Nanobody mutants against a cyanobacterial DUF1257 protein: interface notes

The target is a DUF1257 domain-containing protein from Cyanophyceae; the sequence shown may be one domain of a longer protein.

Target sequence: MSHFNTFRSKLTDIAILQDSLRQLGFVVQTDAMVRGSNCQHVRADIVAVLEGGYDMGWSQNEDGSLDLITDLWGMARKHDMSQLLNAINQKYAVYQTLAAVQRPGLQNATVKLVTQS

The binder is a nanobody of 122 residues, numbered sequentially along the chain.

Starting nanobody: QVQLVESGGGSVQPGESLRLSCQASGRISDLVGVAWYRQAPGKQRELVARITPEGLKFYGDSAWGRFTISRDNTRNTVYLQMTSLNVEDTAVYYCNGRLLPPNPYDDFIEYWGRGTQVTVSS

Here is the predicted structure of the unmutated complex.
């Protein structure tokens, strides 16, 4: 019996997500399996490999949005999911901003990181 | 390039507490993760806890509910507070650091300390 859930996320750029996950220290795998309860696995386009035997995965939809795929029950037993998702979203937003500054015509702009507490 | 030095190990009785320290020679905030691993005789090395510069904490099954990882960037040190120790916690405890490589497709560059012995016996 699997406890995998799928959640529509606000993330859209898989390369930015991948960079963000690596900056948070996660091993990132592509076209890989997300570990869940009872040795269950679900395929995702990218996977953040987590400690404790449960992973987070994202798969891109036809409209470009990224769905989060994870065994929420198993993950919540091992991790503070709110803190984890907030850290991923914050890092993604920083890297999304940096990518925008590097567009032609914006390369000399200064990006100031705003920390939320 | 980065050197990691563990301290705080020792011999204790079951139910007692210990605090391990891992001090880095470089900026600990430049590492994308600092972790404690342990290896008991005849067993594979296993994760105990990991902390990121953002303060995210991850715990292995053996540590859940009993151990707490923390970091002090001004002292360039990561701590492992161990409570309610039992004989199964007897192991060499290693500090590990991960650095993001220049090529994003390469594995992390990993640094390991020499380890510190923790012995729990009555």
């Amino acid at each position: 019996m699997s406890h995998f859930n799928t959640f529509r996320s606000k993330l859209t750029d898989i390369a930015i997500l991948q960079d963000s996950l690596r900056q948070l220290g996660f091993v990132v795998q592509t076209d890989a399996m997300v570990r869940g309860s009872n040795c269950q696995h679900v395929r995702a386009d990218i996977v953040a490999v987590l400690e404790g035997g449960y992973d987070m995965g994202w798969s891109q939809n036809e409209d470009g949005s990224l769905d989060l795929i994870t065994d929420l029950w198993g993950m919540a037993r091992k991790h503070d999911m709110s803190q984890l998702l907030n850290a991923i979203n914050q890092k993604y937003a920083v890297y999304q901003t940096l990518a925008a500054v590097q567009r032609p015509g914006l390369q000399n702009a200064t990006v100031k990181l705003v920390t939320q507490s | 390039q980065v050197q990691l030095v563990e301290s705080g190990g020792g011999s204790v009785q079951p139910g007692e507490s210990l605090r391990l320290s891992c001090q880095a020679s470089g900026r600990i905030s430049d590492l994308v993760g600092v972790a404690w691993y342990r290896q008991a005789p005849g067993k594979q090395r296993e994760l105990v806890a990991r902390i990121t510069p953002e303060g995210l904490k991850f715990y292995g099954d053996s540590a859940w509910g009993r151990f707490t990882i923390s970091r002090d960037n001004t002292r360039n040190t990561v701590y492992l507070q161990m409570t309610s120790l039992n004989v199964e916690d007897t192991a060499v405890y290693y500090c590990n650091g991960r650095l993001l490589p220049p090529n994003p497709y390469d594995d992390f560059i990993e640094y390991w300390g020499r380890g510190t012995q923790v012995t729990v016996s009555s």

The site on the target combines helices (Gln18 to Leu24, then Lys78 to Lys91) with loops around Gly25 to Val27 and Glu51 to Gly52. It offers greasy patches at Leu24, Phe26, Val27, Leu84 and Ala87, ringed by charges: Arg22, Glu51, Lys78 and Lys91. In the starting nanobody, Phe108 in CDR3 covers Gly25, Phe26 and Val27, while Phe58 and Leu56 in CDR2 cover other greasy surface. Arg50 and Glu54 pair with the target's Glu51 and Lys91. All structures and binding outcomes below are computed predictions, not laboratory measurements.

Mutant 1. The starting nanobody is the first running best. Two substitutions are made: serine in place of Gly33 in CDR1, which has no steady contact with the target, and valine in place of Leu100 in CDR3, which packs against target Arg22 and Gln23. The mutant is predicted to boost binding and becomes the running best. Ser33 grazes target Gly25, and Val100 touches Arg22 and Gln23 only lightly. The contacts do not explain the gain, since the smaller valine gives up packing, and the two changes cannot be separated.

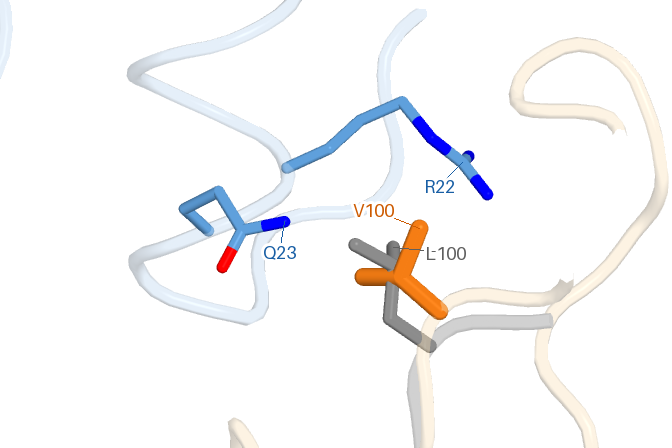
Close-up of valine in place of Leu100, with the old side chain in gray, the new one in orange and target residues Arg22 and Gln23 in blue. Here and below, any dashes link polar atoms that lie close in one sampled model; the text counts only contacts that most of the models share.

Mutant 2. Isoleucine in place of Arg50 is the sole substitution. Arg50, in CDR2, forms a salt bridge with target Glu51, and its side chain hydrogen-bonds to the backbone of target Gly25. The mutant is predicted to diminish binding severely, so the running best stays. The model no longer settles on a reliable placement, and no new contacts can be read. A likely reason is that isoleucine has no charge to offer Glu51.

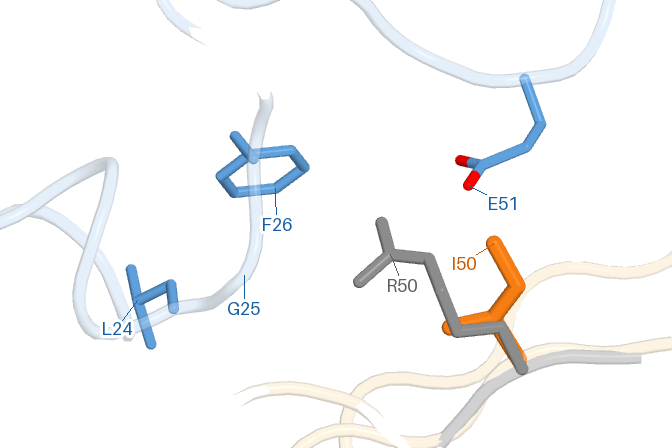
Close-up of isoleucine in place of Arg50, laid onto the earlier design's pose, with target residues Leu24, Gly25, Phe26 and Glu51.

Mutant 3. Leucine replaces Val100, which lightly touches target Arg22 and Gln23, and tyrosine replaces Phe108, which packs on Arg22, Gly25, Phe26 and Val27. The pair is expected to be a weaker binder, and the running best is kept. Leu100 does pack on Arg22 and Gln23, and the Tyr108 side chain hydrogen-bonds to the backbone of Arg22 and Phe26. Yet Tyr108 no longer packs on Phe26 or Val27, and that lost greasy contact may outweigh the gains. Which substitution costs more is not resolved.

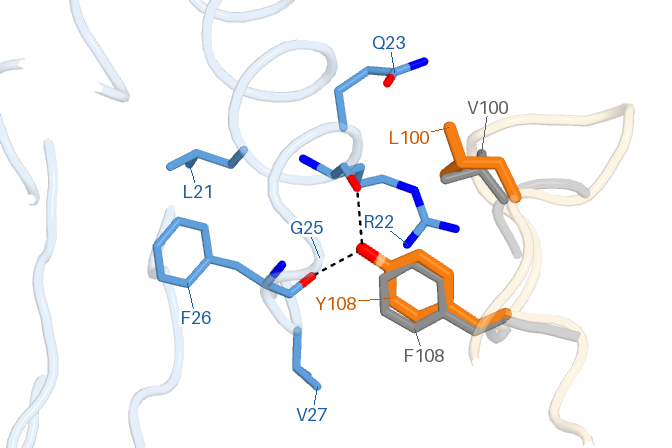
Close-up of tyrosine in place of Phe108 and leucine in place of Val100, with target residues Leu21, Arg22, Gln23, Gly25, Phe26 and Val27.

Mutant 4. Leucine takes the place of Val32, a CDR1 residue packed on target Gln23 and Gly25, and proline takes the place of Val100, which brushes Arg22 and Gln23. Together they are predicted to be strongly deleterious; the running best is unchanged. No trustworthy pose emerges for the mutant. Proline's rigid ring may disturb the CDR3 backbone, though the larger leucine at position 32 could also be at fault.

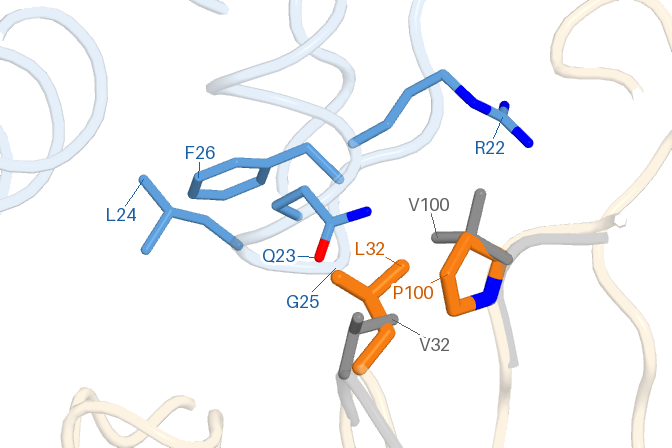
Close-up of leucine in place of Val32 and proline in place of Val100, laid onto the earlier design's pose, with target residues Arg22, Gln23, Leu24, Gly25 and Phe26.

Mutant 5. The substitutions are tyrosine in place of Phe58, which packs on target Phe26, Glu51, His79 and Leu84, and serine in place of Phe108, which packs on Arg22, Gly25, Phe26 and Val27. This mutant is expected to be a much weaker binder and is not carried forward. The predicted complex loses its definition. Serine is small and polar, so it probably cannot replace the greasy surface of Phe108, but the share due to Tyr58 is unknown.

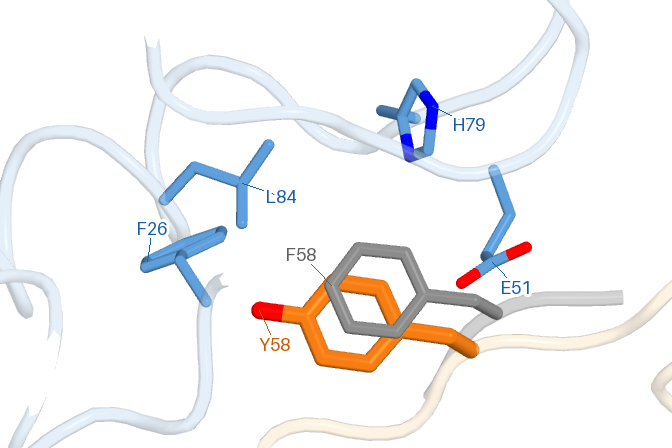
Close-up of tyrosine in place of Phe58, with target residues Phe26, Glu51, His79 and Leu84.

Mutant 6. Tyrosine replaces Glu54, which packs on target Leu24 and forms a salt bridge with Lys91; arginine replaces Asp106, whose backbone hydrogen-bonds to Arg22. Binding is predicted to diminish greatly, and the running best stands. The mutant has no dependable pose. Tyrosine cannot supply the negative charge that Lys91 meets in Glu54, a plausible part of the loss, although the charge reversal at position 106 may contribute.

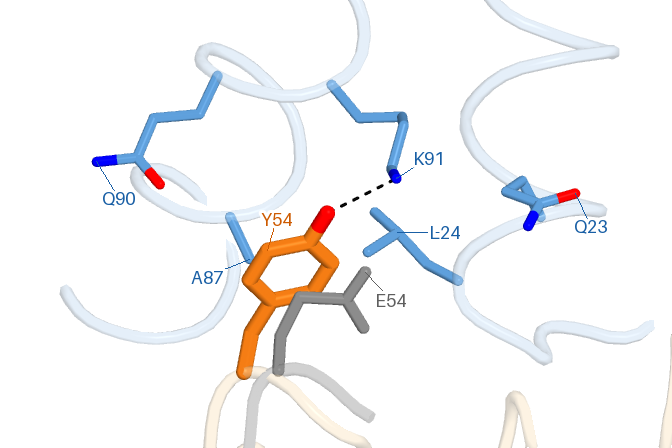
Close-up of tyrosine in place of Glu54, with target residues Gln23, Leu24, Ala87, Gln90 and Lys91.

Mutant 7. Isoleucine stands in place of Glu54, with its Leu24 packing and Lys91 salt bridge, and alanine in place of Leu56, which packs on target Gln83, Leu84 and Ala87. The combination is predicted to be highly deleterious, leaving the running best as it is. Again the model cannot place the binder with confidence. The mutant removes a charge and shrinks a greasy side chain at once, and either change could account for the damage.

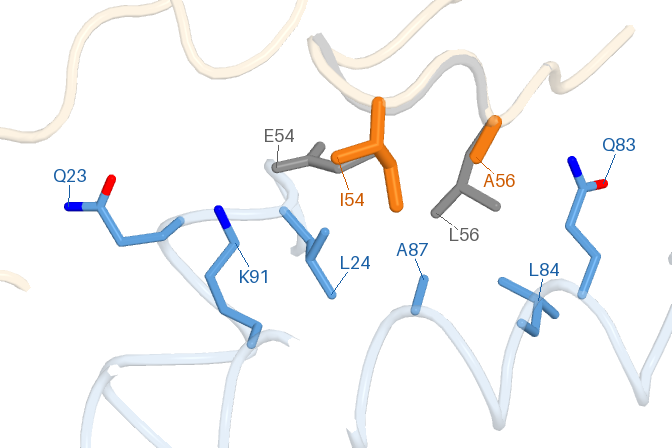
Close-up of isoleucine in place of Glu54 and alanine in place of Leu56, laid onto the earlier design's pose, with target residues Gln23, Leu24, Gln83, Leu84, Ala87 and Lys91.

Mutant 8. Tryptophan is put in place of Thr52, a CDR2 residue that skims target Leu24, and lysine in place of Arg98, a CDR3 residue lightly touching Gly25 and Val27. The mutant is expected to be a stronger binder and becomes the running best. Trp52 packs on Leu24 and Phe26, and its side chain hydrogen-bonds to the Leu24 backbone. Lys98 packs on Gly25 and hydrogen-bonds to its backbone through the side chain. The pose shifts: Val100 gains packing on Gln23, while Val32 loses Gln23 and Gly25. Tryptophan's large aromatic surface probably suits Leu24 and Phe26, but lysine's share is not isolated.

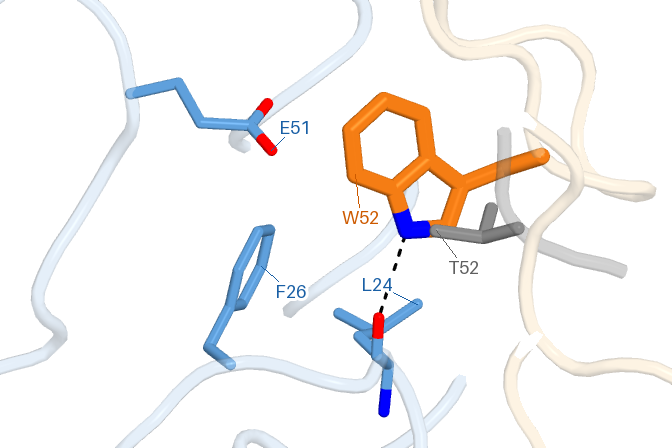
Close-up of tryptophan in place of Thr52, with target residues Leu24, Phe26 and Glu51.

Mutant 9. Proline in place of Asp107, a CDR3 residue without steady target contact, is the single substitution. It is predicted to be about neutral, so the running best does not change. Pro107 also makes no steady contact, which fits a position that faces little of the target.

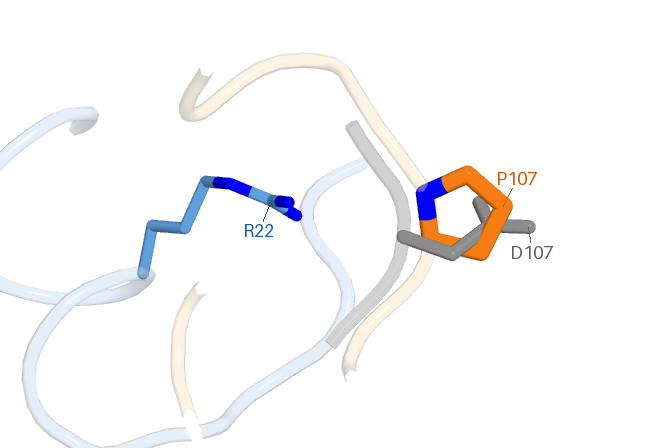
Close-up of proline in place of Asp107, with target residue Arg22.

Mutant 10. Leucine replaces Arg50, which packs on target Glu51 and forms a salt bridge with it, and tyrosine replaces Phe108, which packs on Arg22, Gly25, Phe26 and Val27. A far weaker binder is expected, and the running best remains. The pose cannot be trusted. Leucine, like isoleucine in mutant 2, leaves Glu51 without a charged partner, which may explain much of the loss; Tyr108 may add to it.

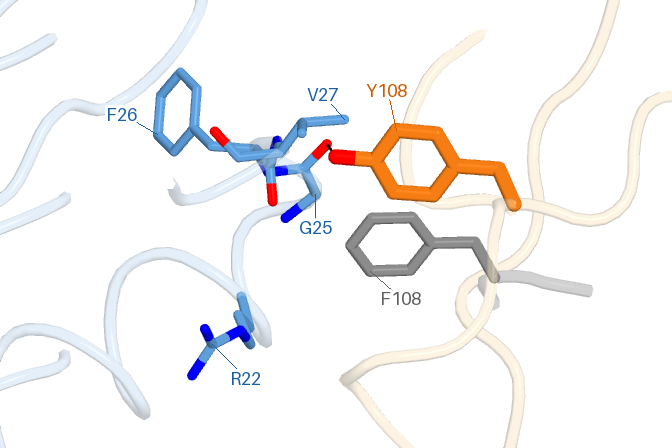
Close-up of tyrosine in place of Phe108, with target residues Arg22, Gly25, Phe26 and Val27.

Mutant 11. Phenylalanine goes in place of Trp52, which packs on target Leu24 and Phe26 and hydrogen-bonds to the Leu24 backbone; glutamine goes in place of Lys57, which only grazes Gln83. The mutant is predicted to diminish binding sharply and is set aside. No firm placement is found. Phenylalanine is aromatic but smaller and cannot make tryptophan's side-chain hydrogen bond, yet the lost contacts alone hardly explain so large a drop.

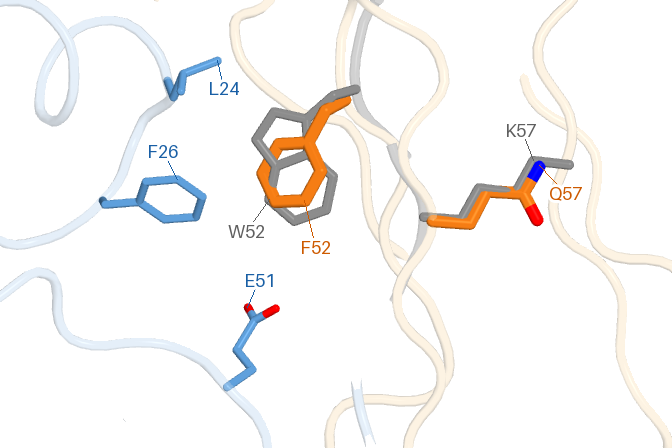
Close-up of phenylalanine in place of Trp52 and glutamine in place of Lys57, laid onto the earlier design's pose, with target residues Leu24, Phe26 and Glu51.

Mutant 12. Asparagine in place of Gly55 is tested alone. Gly55, in CDR2, makes slight contact with target Gln83. The substitution is predicted to be roughly neutral, and the running best is retained. Asn55 touches Gln83 just as lightly, so the added polar side chain appears to find no useful partner.

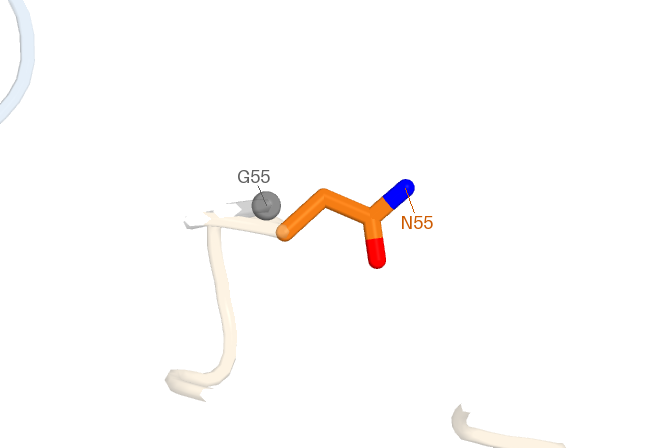
Close-up of asparagine in place of Gly55, with no target residue close enough to be drawn.

Mutant 13. Histidine replaces Arg50, the partner of target Glu51, and tryptophan replaces Val100, which packs on Arg22 and Gln23. The pair is predicted to be severely deleterious, and the running best holds. The model offers no reliable complex. Histidine is largely uncharged at neutral pH and so a poorer match for Glu51, but the much bulkier Trp100 may be equally to blame.

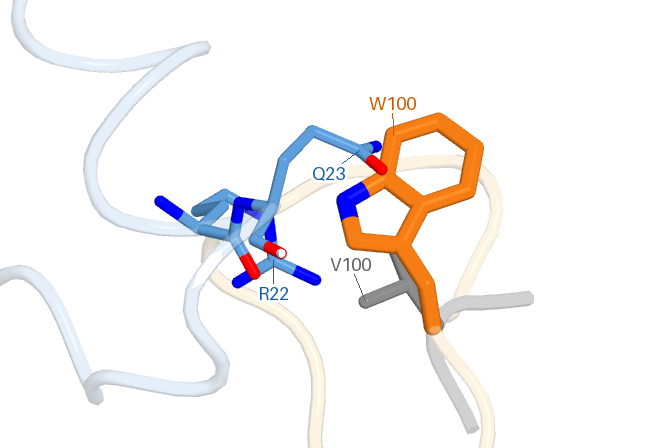
Close-up of tryptophan in place of Val100, laid onto the earlier design's pose, with target residues Arg22 and Gln23.

Mutant 14. Lysine takes the place of Phe58, which packs on target Glu51, Gly52, Lys78 and His79, and tryptophan the place of Phe108, which packs on Arg22, Gly25, Phe26 and Val27. Binding is predicted to fall steeply; the running best is unaltered. The pose is lost. Lysine brings a positive charge close to target Lys78, a probable source of repulsion, though the larger ring at position 108 cannot be cleared.

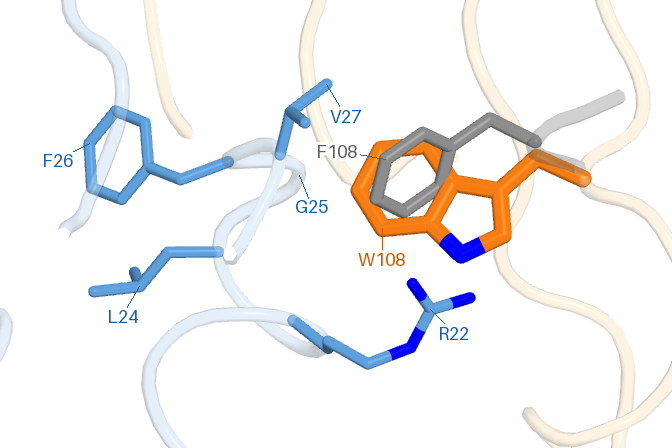
Close-up of tryptophan in place of Phe108, laid onto the earlier design's pose, with target residues Arg22, Leu24, Gly25, Phe26 and Val27.

Mutant 15. Alanine in place of Pro53 is the one substitution. Pro53 lies in CDR2 beside Trp52 and has no steady target contact. It is predicted to be beneficial, and the mutant becomes the running best. Ala53 touches nothing steadily either, but Val32 regains packing on Gly25, Glu54 on Leu24 and Leu56 on Ala87, while Trp52 loses its packing on Leu24. Perhaps removing the rigid proline lets the loop settle better; the effect is indirect.

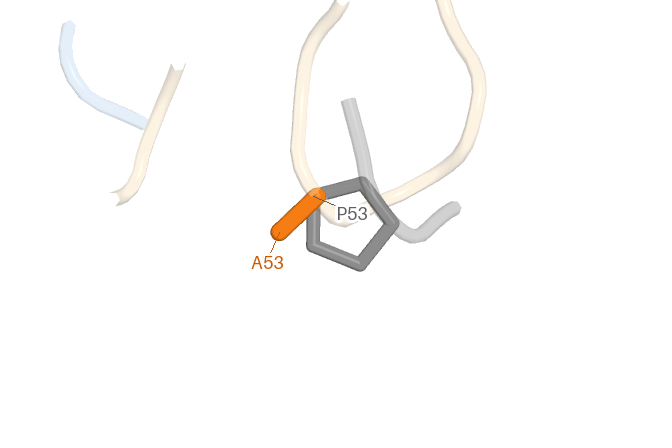
Close-up of alanine in place of Pro53, with no target residue close enough to be drawn.

Mutant 16. Leucine replaces Asn103 and proline replaces Asp107, both in CDR3 and both without steady target contact. The mutant is expected to bind about as well as the running best, which is kept. Leu103 brushes Arg22, and Pro107 still contacts nothing steadily. Small gains by Phe58, Lys98 and Val100 accompany lost packing by Val32 on Gly25 and Leu56 on Ala87, which may roughly cancel.

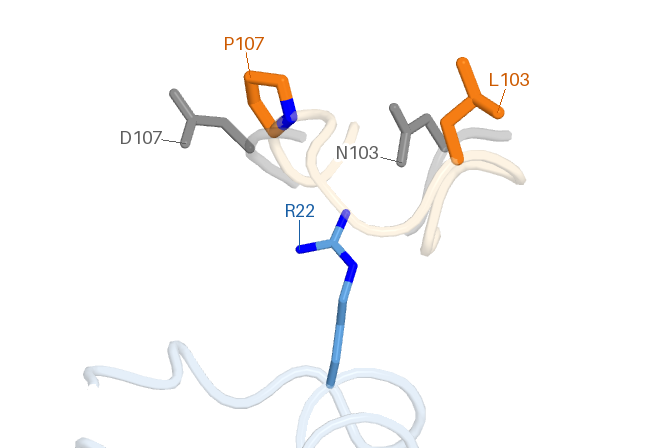
Close-up of leucine in place of Asn103 and proline in place of Asp107, with target residue Arg22.

Mutant 17. Tyrosine replaces Trp52, which packs on target Phe26, and glutamate replaces Phe108, which packs on Gly25, Phe26 and Val27. A weaker binder is expected, and the running best stays. Tyr52 still packs on Phe26, but Glu108 has no steady contact. Pro101 gains backbone hydrogen bonds to Arg22 and Gln23, while Arg50 loses packing on Glu51. A charged glutamate is probably ill suited to the greasy patch that Phe108 covers.

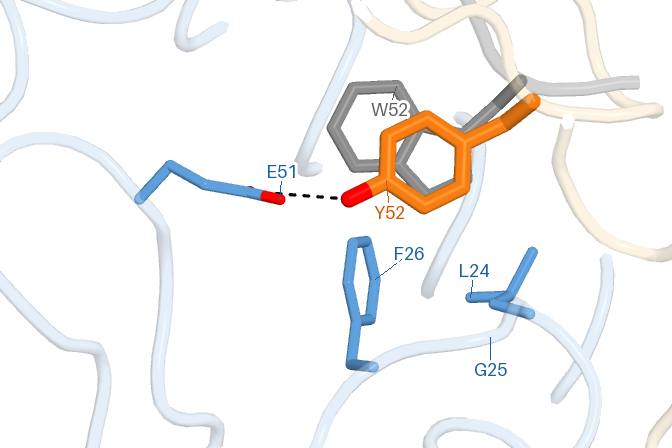
Close-up of tyrosine in place of Trp52, with target residues Leu24, Gly25, Phe26 and Glu51.

The overall best is therefore mutant 15, which carries Ser33, Trp52, Ala53, Lys98 and Val100. It is predicted to bind far more strongly than the starting nanobody.

Final nanobody: QVQLVESGGGSVQPGESLRLSCQASGRISDLVSVAWYRQAPGKQRELVARIWAEGLKFYGDSAWGRFTISRDNTRNTVYLQMTSLNVEDTAVYYCNGKLVPPNPYDDFIEYWGRGTQVTVSS

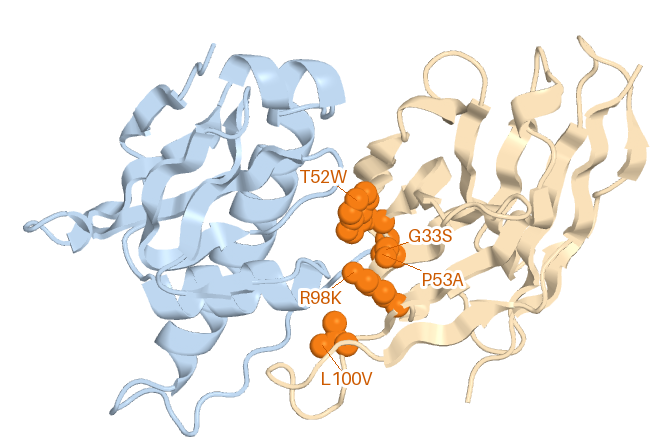
The whole final complex, with the target in pale blue, the binder in pale orange and the side chains that differ from the start as orange spheres.

What this target wants from a binder, as the predictions favor it, is a greasy core held in place by matched charges. Position 50 needs a positive charge for target Glu51: isoleucine alone ruins the predicted complex, and leucine and histidine fail in company. Position 54 favors a negative charge for Lys91, though its replacements were tested only in pairs. Position 108 favors phenylalanine over Gly25, Phe26 and Val27; tyrosine, serine, tryptophan and glutamate all sit in weaker mutants, always alongside another change. Phenylalanine at 58 and leucine at 56 look similarly valuable, with the same caution.

At position 52, tryptophan is the best choice seen, facing Phe26, although its benefit arrived together with Lys98. A modest valine serves at position 100, where leucine, proline and tryptophan appear only in weaker paired mutants. Alanine at 53 helps on its own without touching the target, a reminder that loop residues can matter indirectly. Positions 55 and 107 tolerate change but offer little gain. The predictions advise against removing the charge at 50, and suggest caution with polar or charged side chains at 108 and with several changes to the core at once.